Designing a minibinder against a DUF892 family protein

The target is a DUF892 family protein from Candidatus Micrarchaeota.

Target sequence: MHRVETGKQEGIREDIMDMQQKEMKKFYGELQQNLADRKGNFKGLIVGLGRKLEHKGIDESRFADFLCKEVGSELNLMLKQIKKEWVDALEHAEDLGEVSRARDGVTKKAGIIDLMAKRGRDILAVAYCLNDAHIGKGGVADLFSKMSEVEADITFKRARKDADKHIEKLVKDEVSGVYEKIAFGV

Starting binder: MLTEEEKKIMEEFRKSLKVIFGIQFEQFQKDLDKTDLSPEEKEEAEMRLLKLLFRLFKYFTKE

Here is the predicted structure of the unmutated complex.
């Protein structure tokens, strides 16, 4: 990904090469353009999502489950990769210096998982807005379209707290276990 | 087939989604800048988030 304020994002373009390059490049460029614009808002997002779900006949709770599964699967994949990297490093280390360098590397990657979890929390807040706002009666789009921008923002902030609890539960034992193994060498 | 009203709603949805995802990505970059990660490590982390956002974007905008 390119860093917007620097304009020196050629490295991210190279990292994209092992993907569907054209589609990823277009998506990345669109994100950069919309960062400068900042005209979207949470209310508009929820209303549009609600209308899309109504058009497709998709239940909001199932869609929220999909978001939770996608974010959770990504975090769990990263955790599994870190655990494997640590175990492999312990099996092949020839001295304490190699163990120390491996521990530093794995610790840095665990820190990245924490940052990813922060972004996952905000994405999952969308799912929790769908659940909290839809108490099983009527469409979420209708509800949010009647809210002011301030009311929608308050609802989103509340949903972020619920998403934070979900992320904590989803990765709590796995993340704690990884940090404990790294800290105590087991 | 989408009506004209539905096309407008989907347009607003795509725009809002890009802005929200863009804000998440910008904040992630700011958080990475506070770390002592190498440029290569930062680029790898950014790629992981971009892949997740792209997968979600494709899902949400699929016709």
């Amino acid at each position: 990904m390119h860093r917007v304020e620097t304009g020196k994002q050629e490295g991210i373009r190279e990292d994209i090469m092992d993907m569907q390059q054209k589609e990823m490049k277009k998506f990345y460029g669109e994100l950069q353009q919309n960062l400068a614009d900042r005209k979207g808002n949470f209310k508009g997002l929820i209303v549009g999502l609600g209308r899309k779900l109504e058009h497709k006949g998709i239940d909001e709770s199932r869609f929220a489950d999909f978001l939770c599964k996608e974010v959770g699967s990504e975090l769990n994949l990263m955790l599994k990769q870190i655990k494997k990297e640590w175990v492999d490093a312990l099996e092949h280390a020839e001295d304490l210096g190699e163990v120390s360098r491996a521990r530093d590397g794995v610790t840095k990657k665990a820190g990245i998982i924490d940052l990813m979890a922060k972004r996952g929390r905000d994405i999952l807040a969308v799912a929790y807005c769908l659940n909290d706002a839809h108490i099983g009666k009527g469409g979420v789009a209708d509800l949010f379209s009647k809210m002011s921008e301030v009311e929608a923002d308050i609802t989103f902030k509340r949903a972020r707290k619920d998403a934070d609890k979900h992320i904590e539960k989803l990765v709590k034992d796995e993340v704690s276990g990884v940090y404990e193994k790294i800290a105590f060498g087991v | 087939m989408l009506t004209e009203e539905e096309k407008k709603i989907m347009e607003e949805f795509r725009k809002s989604l890009k802005v929200i995802f863009g804000i998440q990505f910008e904040q992630f970059q700011k958080d990475l800048d506070k770390t002592d990660l190498s440029p290569e490590e930062k680029e790898e982390a950014e790629m992981r988030l971009l892949k997740l956002l792209f997968r979600l974007f494709k899902y949400f905008t699929k016709e």

The structures and effects described here come from a prediction model, and real binding may differ.

Problem: In the binder's first helix, S16 touches target L45 and F25 touches target Y28. What do S16->M and F25->W do?

Solution: Predicted binding is weaker, and the model cannot place the binder reliably. Both side chains grow, so crowding is possible. The starting design remains the running best.

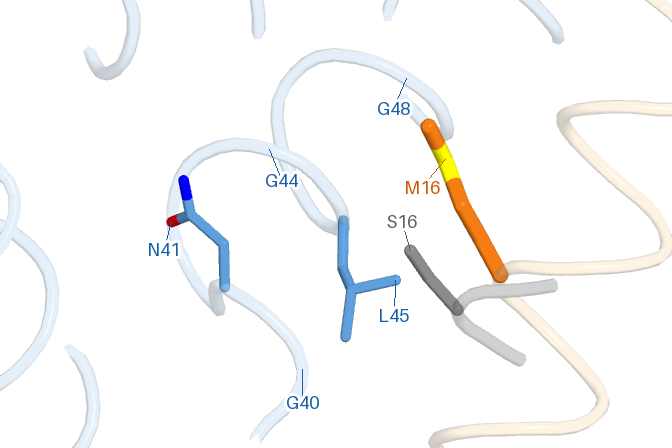
S16->M near target G44 and L45, with the old side chain gray, the new one orange and target residues blue. Dashes in these pictures mark polar contacts in a single prediction; the text follows the consensus of the predictions, so the two can differ.

Problem: Binder V19 rests against target N34 and R38. In the second helix, F60 touches target F63 and L67 and makes a backbone hydrogen bond to K52. How do V19->T and F60->L fare?

Solution: The predicted effect is positive, and this variant becomes the running best. T19 hydrogen-bonds to the target's K39 backbone, while L60 keeps only F63. Threonine adds a hydroxyl at about valine's size, which may suit these polar surroundings, but either mutation could be responsible.

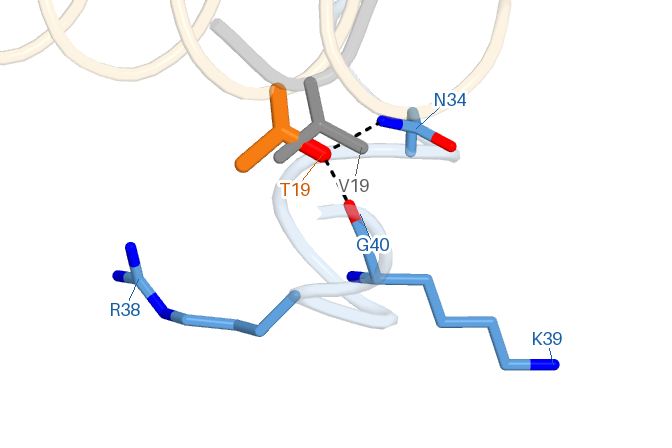
V19->T with target N34, R38 and K39.

Problem: M47, in the binder's second helix, only grazes target M24. Does M47->V matter?

Solution: Predicted binding is about the same, and the mutation is dropped. V47 makes no consistent target contact, suggesting that this position contributes little.

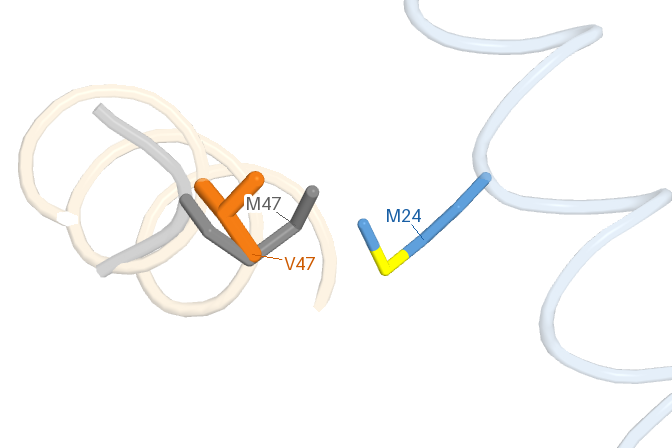
M47->V beside target M24.

Problem: Binder I20 lies against target F42 and L45, and binder L56 against target E70 and I123. What happens with I20->V and L56->R?

Solution: Predicted binding is much weaker, with no dependable placement, so the running best stands. Valine may leave a gap, and arginine may be unwelcome beside I123 despite the nearby acid.

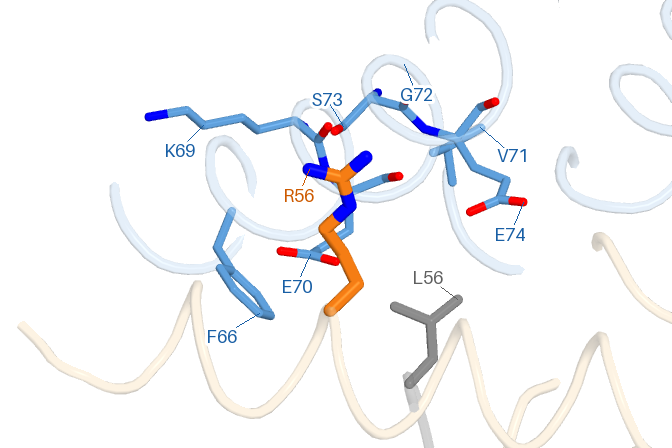
L56->R near target F66, E70 and E74, with the variant laid onto the earlier pose.

Problem: Binder G22 brushes target L31 and L35, while binder F28 covers target L115, M116 and R119. What follows from G22->K and F28->L?

Solution: The predicted effect is negative, and neither is kept. K22 hydrogen-bonds to the backbone of target L31, Q32 and Q33 but brings positive charge close to R38. L28 loses M116. Repulsion or reduced hydrophobic coverage could outweigh the new bonds.

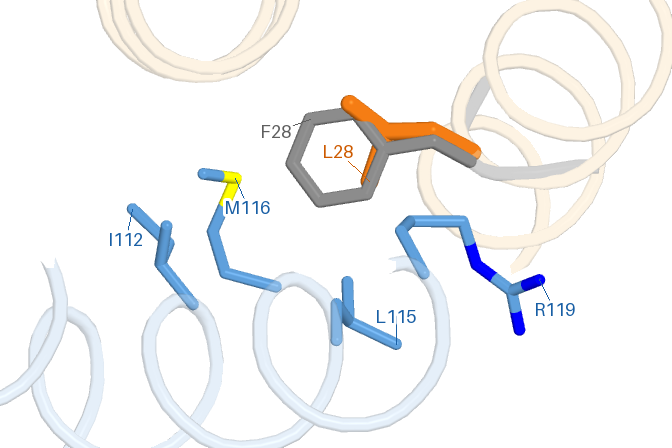
F28->L with target L115, M116 and R119.

Problem: Binder L53, in the second helix, touches target F27. What does L53->W do?

Solution: It weakens predicted binding and is set aside. W53 meets target R119 instead, binder R48 loses its salt bridge to target E74, and binder L56 leaves target I123. The large ring probably disturbs how the helix sits.

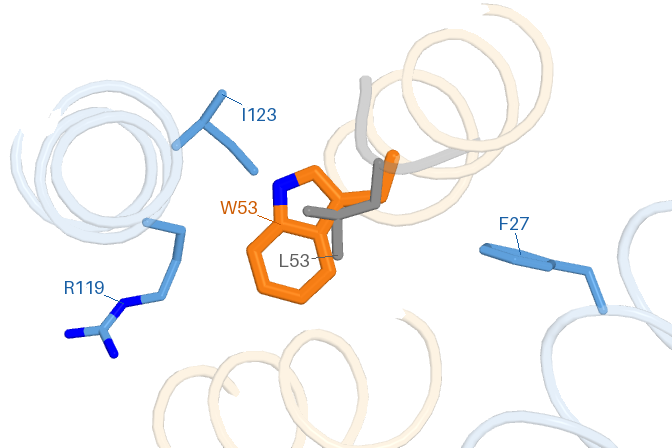
L53->W among target F27, R119 and I123.

Problem: Binder E26 touches target L35 and forms a salt bridge with R38, while binder L56 contacts target E70 and I123. How about E26->L and L56->H?

Solution: The predicted effect is strongly negative, the binder's position is uncertain, and both are rejected. Leucine cannot form that salt bridge. Both polar replacements for L56 accompany large losses, hinting at a hydrophobic preference, though neither is tested alone.

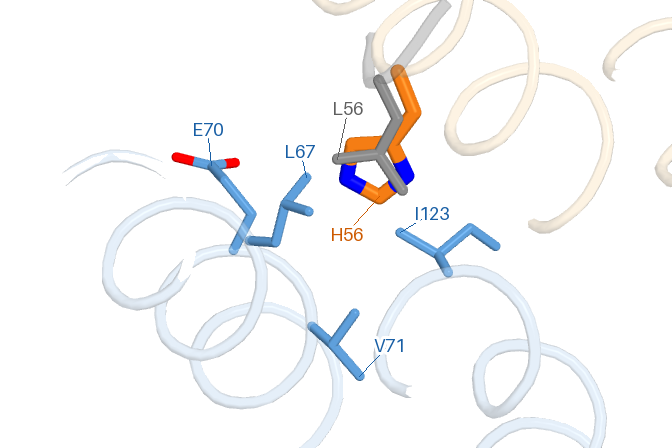
L56->H near target L67, E70 and I123, with the variant laid onto the earlier pose.

Problem: Binder F13, in the first helix, sits on target L45, G48 and L49. Binder A45, in the second, touches target I112. What comes of F13->W and A45->L?

Solution: Predicted binding is far weaker, and no reliable arrangement emerges. Either larger side chain might overfill its site. The running best is unchanged.

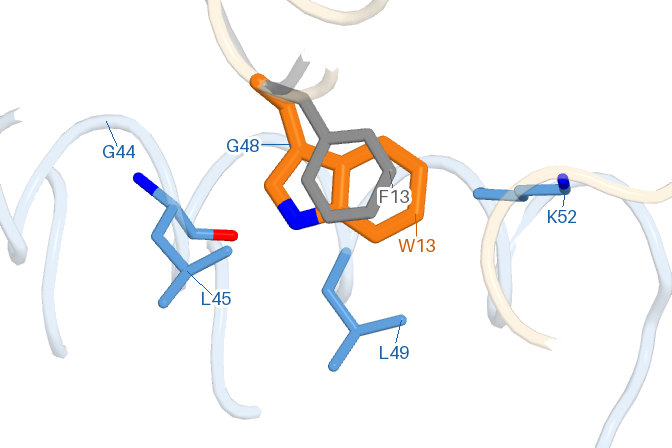
F13->W with target L45, G48 and L49.

Problem: With binder F13 still on target L45, G48 and L49, what does F13->Y do alone?

Solution: Predicted binding is much stronger, making this the running best. Y13 contacts target L49, K52 and F63. Nearby, binder E6 gains a hydrogen bond to target H55 and binder I9 reaches target K52, while binder S16 leaves the target's G40 and N41. Tyrosine's ring with a polar tip may suit this mix of hydrophobic and charged neighbors, reseating the first helix.

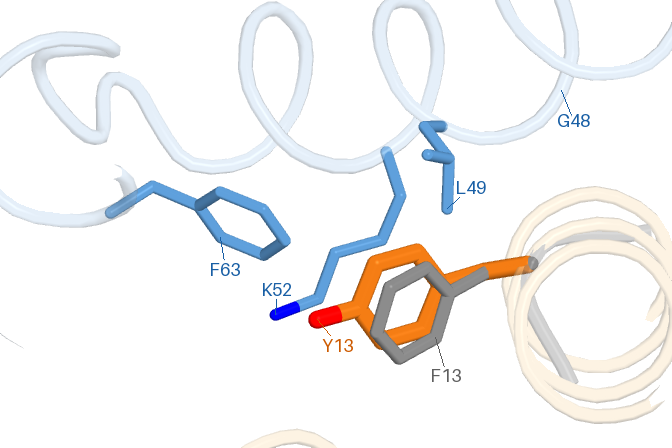
F13->Y with target L49, K52 and F63, with the old binder laid onto the new pose.

Problem: In the binder's second helix, L49 touches target M116, and F54 touches target E23, M24 and F27. What do L49->W and F54->M bring?

Solution: The predicted effect is strongly negative, so neither carries forward. W49 adds target R119 and I123, and M54 keeps the same partners, but binder Y13 loses target F63. The extra bulk may shift the binder.

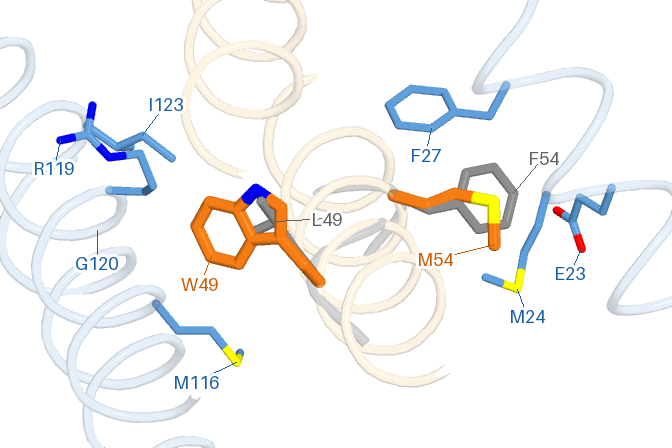
F54->M and L49->W with target M24, F27, M116 and R119.

Problem: Binder K51 leans on target M24. Does K51->R change anything?

Solution: The predicted effect is neutral, and K51 stays. Arginine also touches M24, and its similar length and charge probably make it interchangeable here.

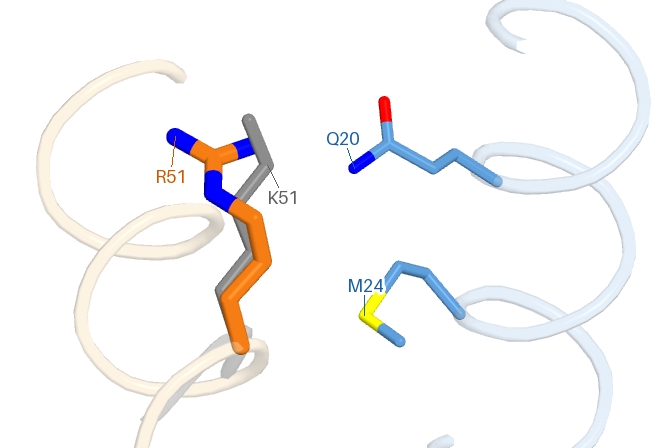
K51->R near target Q20 and M24.

Problem: Binder L49 contacts target M116. What does L49->W do by itself?

Solution: Predicted binding is much weaker, and leucine stays. W49 again reaches target M116, R119 and I123, while binder Y13 again loses target F63. This mutation alone suffices for a large loss, perhaps by wedging the binder away from a better fit.

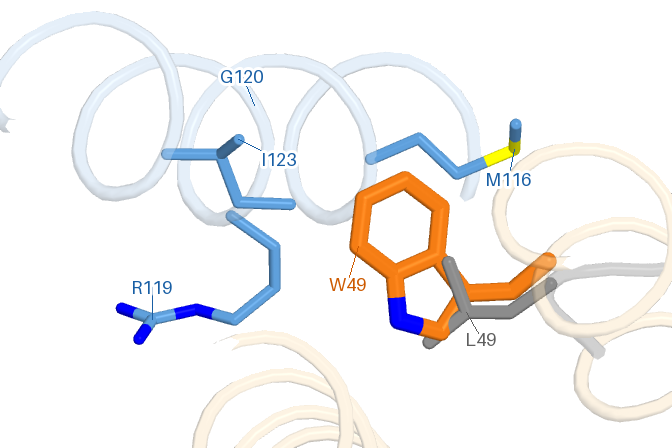
L49->W with target M116, R119 and I123.

Problem: In the binder's first helix, Q24 hydrogen-bonds to target R119 and touches D122 and I123. Binder A45 meets target I112. How do Q24->N and A45->I fare?

Solution: Predicted binding drops sharply, and both are discarded. N24 touches R119 and hydrogen-bonds to D122, and I45 keeps I112, but the binder shifts, taking its I9 and Y13 off target K52. Shorter reach at 24 or extra bulk at 45 could be responsible.

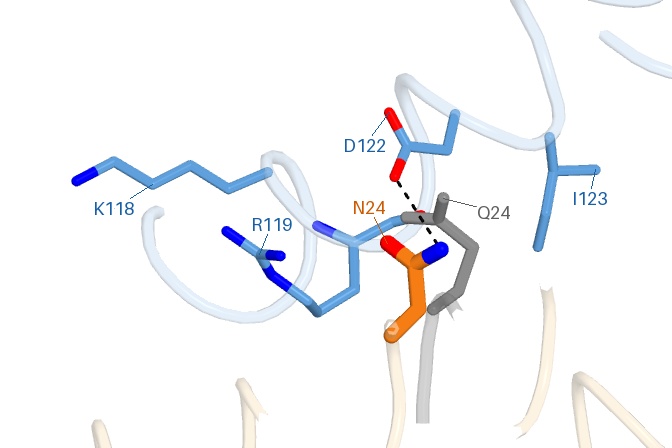
Q24->N with target R119, D122 and I123.

Problem: Along the binder's first helix, M10 touches target K52 and Q27 touches target R119. What do M10->V and Q27->H do?

Solution: The predicted effect is strongly negative, leaving the running best in place. H27 gains a hydrogen bond to R119, but V10 has no lasting target contact. Valine's shorter reach and poorer helix preference may contribute, though the contacts hardly explain so large a loss.

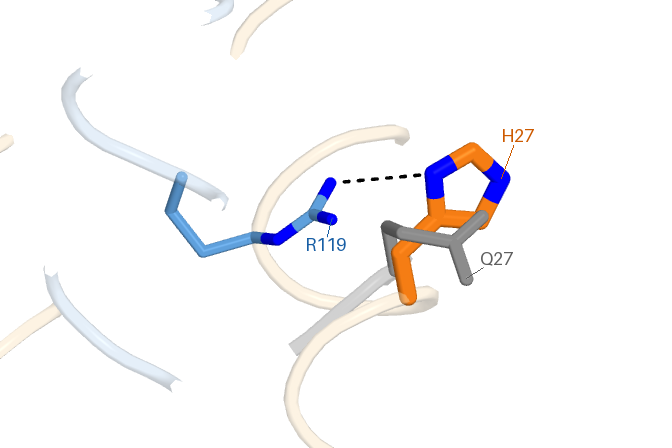
Q27->H beside target R119.

Problem: Binder L50 nestles against target M24, F27 and Y28, and binder R55 forms salt bridges with target E70 and E74. What follows from L50->S and R55->W?

Solution: Far weaker binding is predicted, and neither is retained. S50 only skims M24 and F27, W55 finds no stable partner, and the binder moves. Lost hydrophobic contact and lost charge pairing probably both cost something.

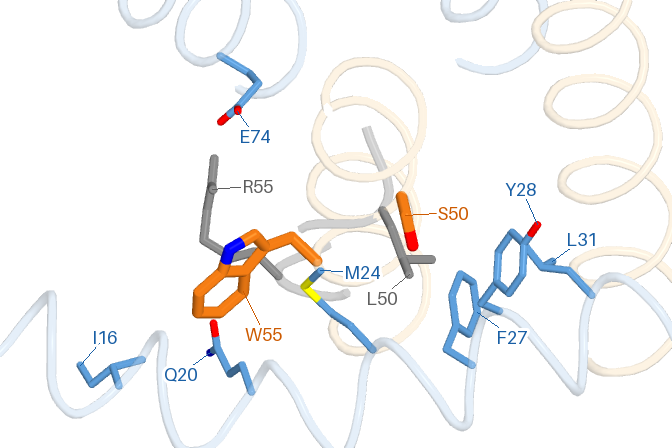
L50->S and R55->W with target M24, F27, Y28 and E74.

Problem: Binder F54 touches target E23, M24 and F27. What does F54->M do alone?

Solution: Predicted binding is weaker, so phenylalanine stays. M54 keeps those partners, yet binder I9 loses target K52 and H55, and binder Y13 loses target F63. A rigid ring may hold the binder in position better than a flexible chain.

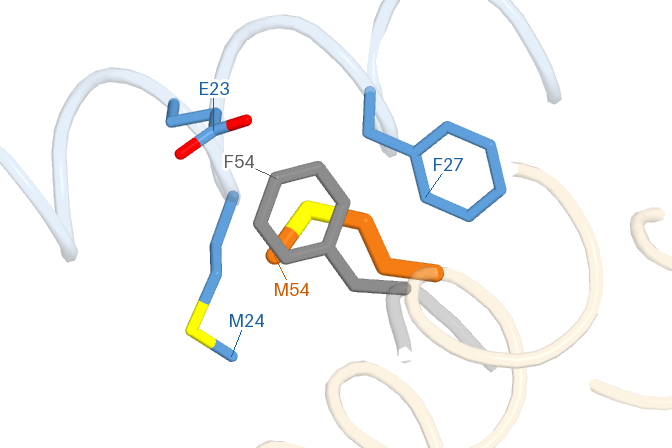
F54->M with target E23, M24 and F27.

Problem: In the binder's first helix, F21 contacts target I123, and I23 lightly brushes target L35. What about F21->N and I23->M?

Solution: The predicted effect is strongly negative, and both are dropped. N21 touches target L31 instead, M23 remains peripheral, and the binder shifts, its E6 losing target H55. Replacing a hydrophobic ring with a small polar group is a plausible cause, though it is not isolated.

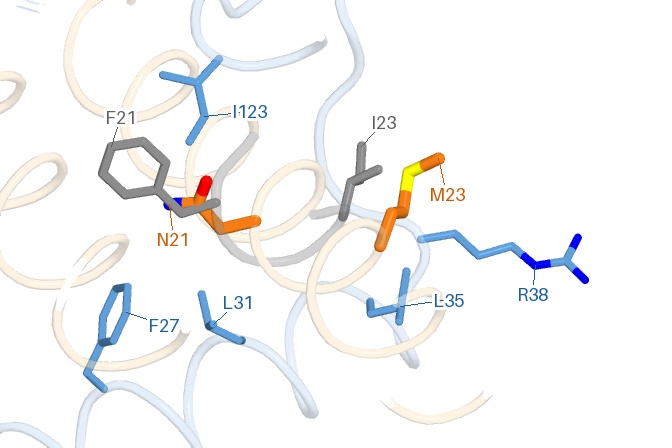
F21->N and I23->M with target L31, L35 and I123.

The best design overall carries V19->T, F60->L and F13->Y, and its predicted binding is much stronger than the starting design's.

Final binder: MLTEEEKKIMEEYRKSLKTIFGIQFEQFQKDLDKTDLSPEEKEEAEMRLLKLLFRLFKYLTKE

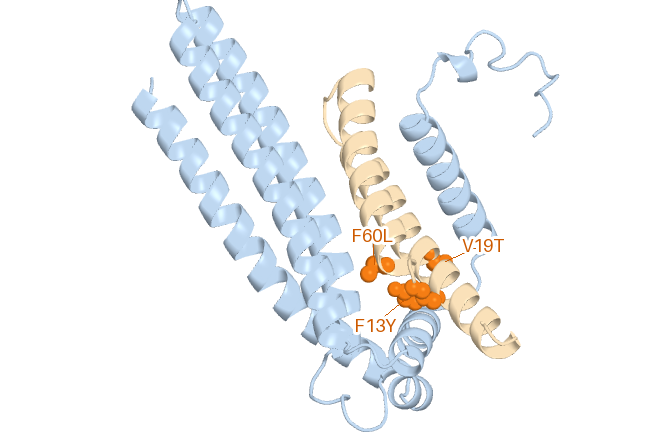
The final complex, with the target pale blue, the binder pale orange and changed side chains as orange spheres.

The predictions favor tyrosine at binder position 13, against target L49, K52 and F63. They favor leucine over tryptophan at binder positions 49 and 53, facing target M116 and F27, and phenylalanine over methionine at 54, beside target M24 and F27.

Paired mutations give less certain support to T19, which now hydrogen-bonds to target N34, and L60, beside target F63 and F66. They also suggest keeping the binder's hydrophobic I20, F21, F28, L50 and L56, a small residue at 45, Q24 toward target R119, and R55 toward target E70 and E74. Binder positions 47 and 51 tolerate the swaps tried. The predictions mainly discourage extra bulk in the second helix's contact face and polar replacements for hydrophobic contacts, and a variant that gains new contacts can still fare worse.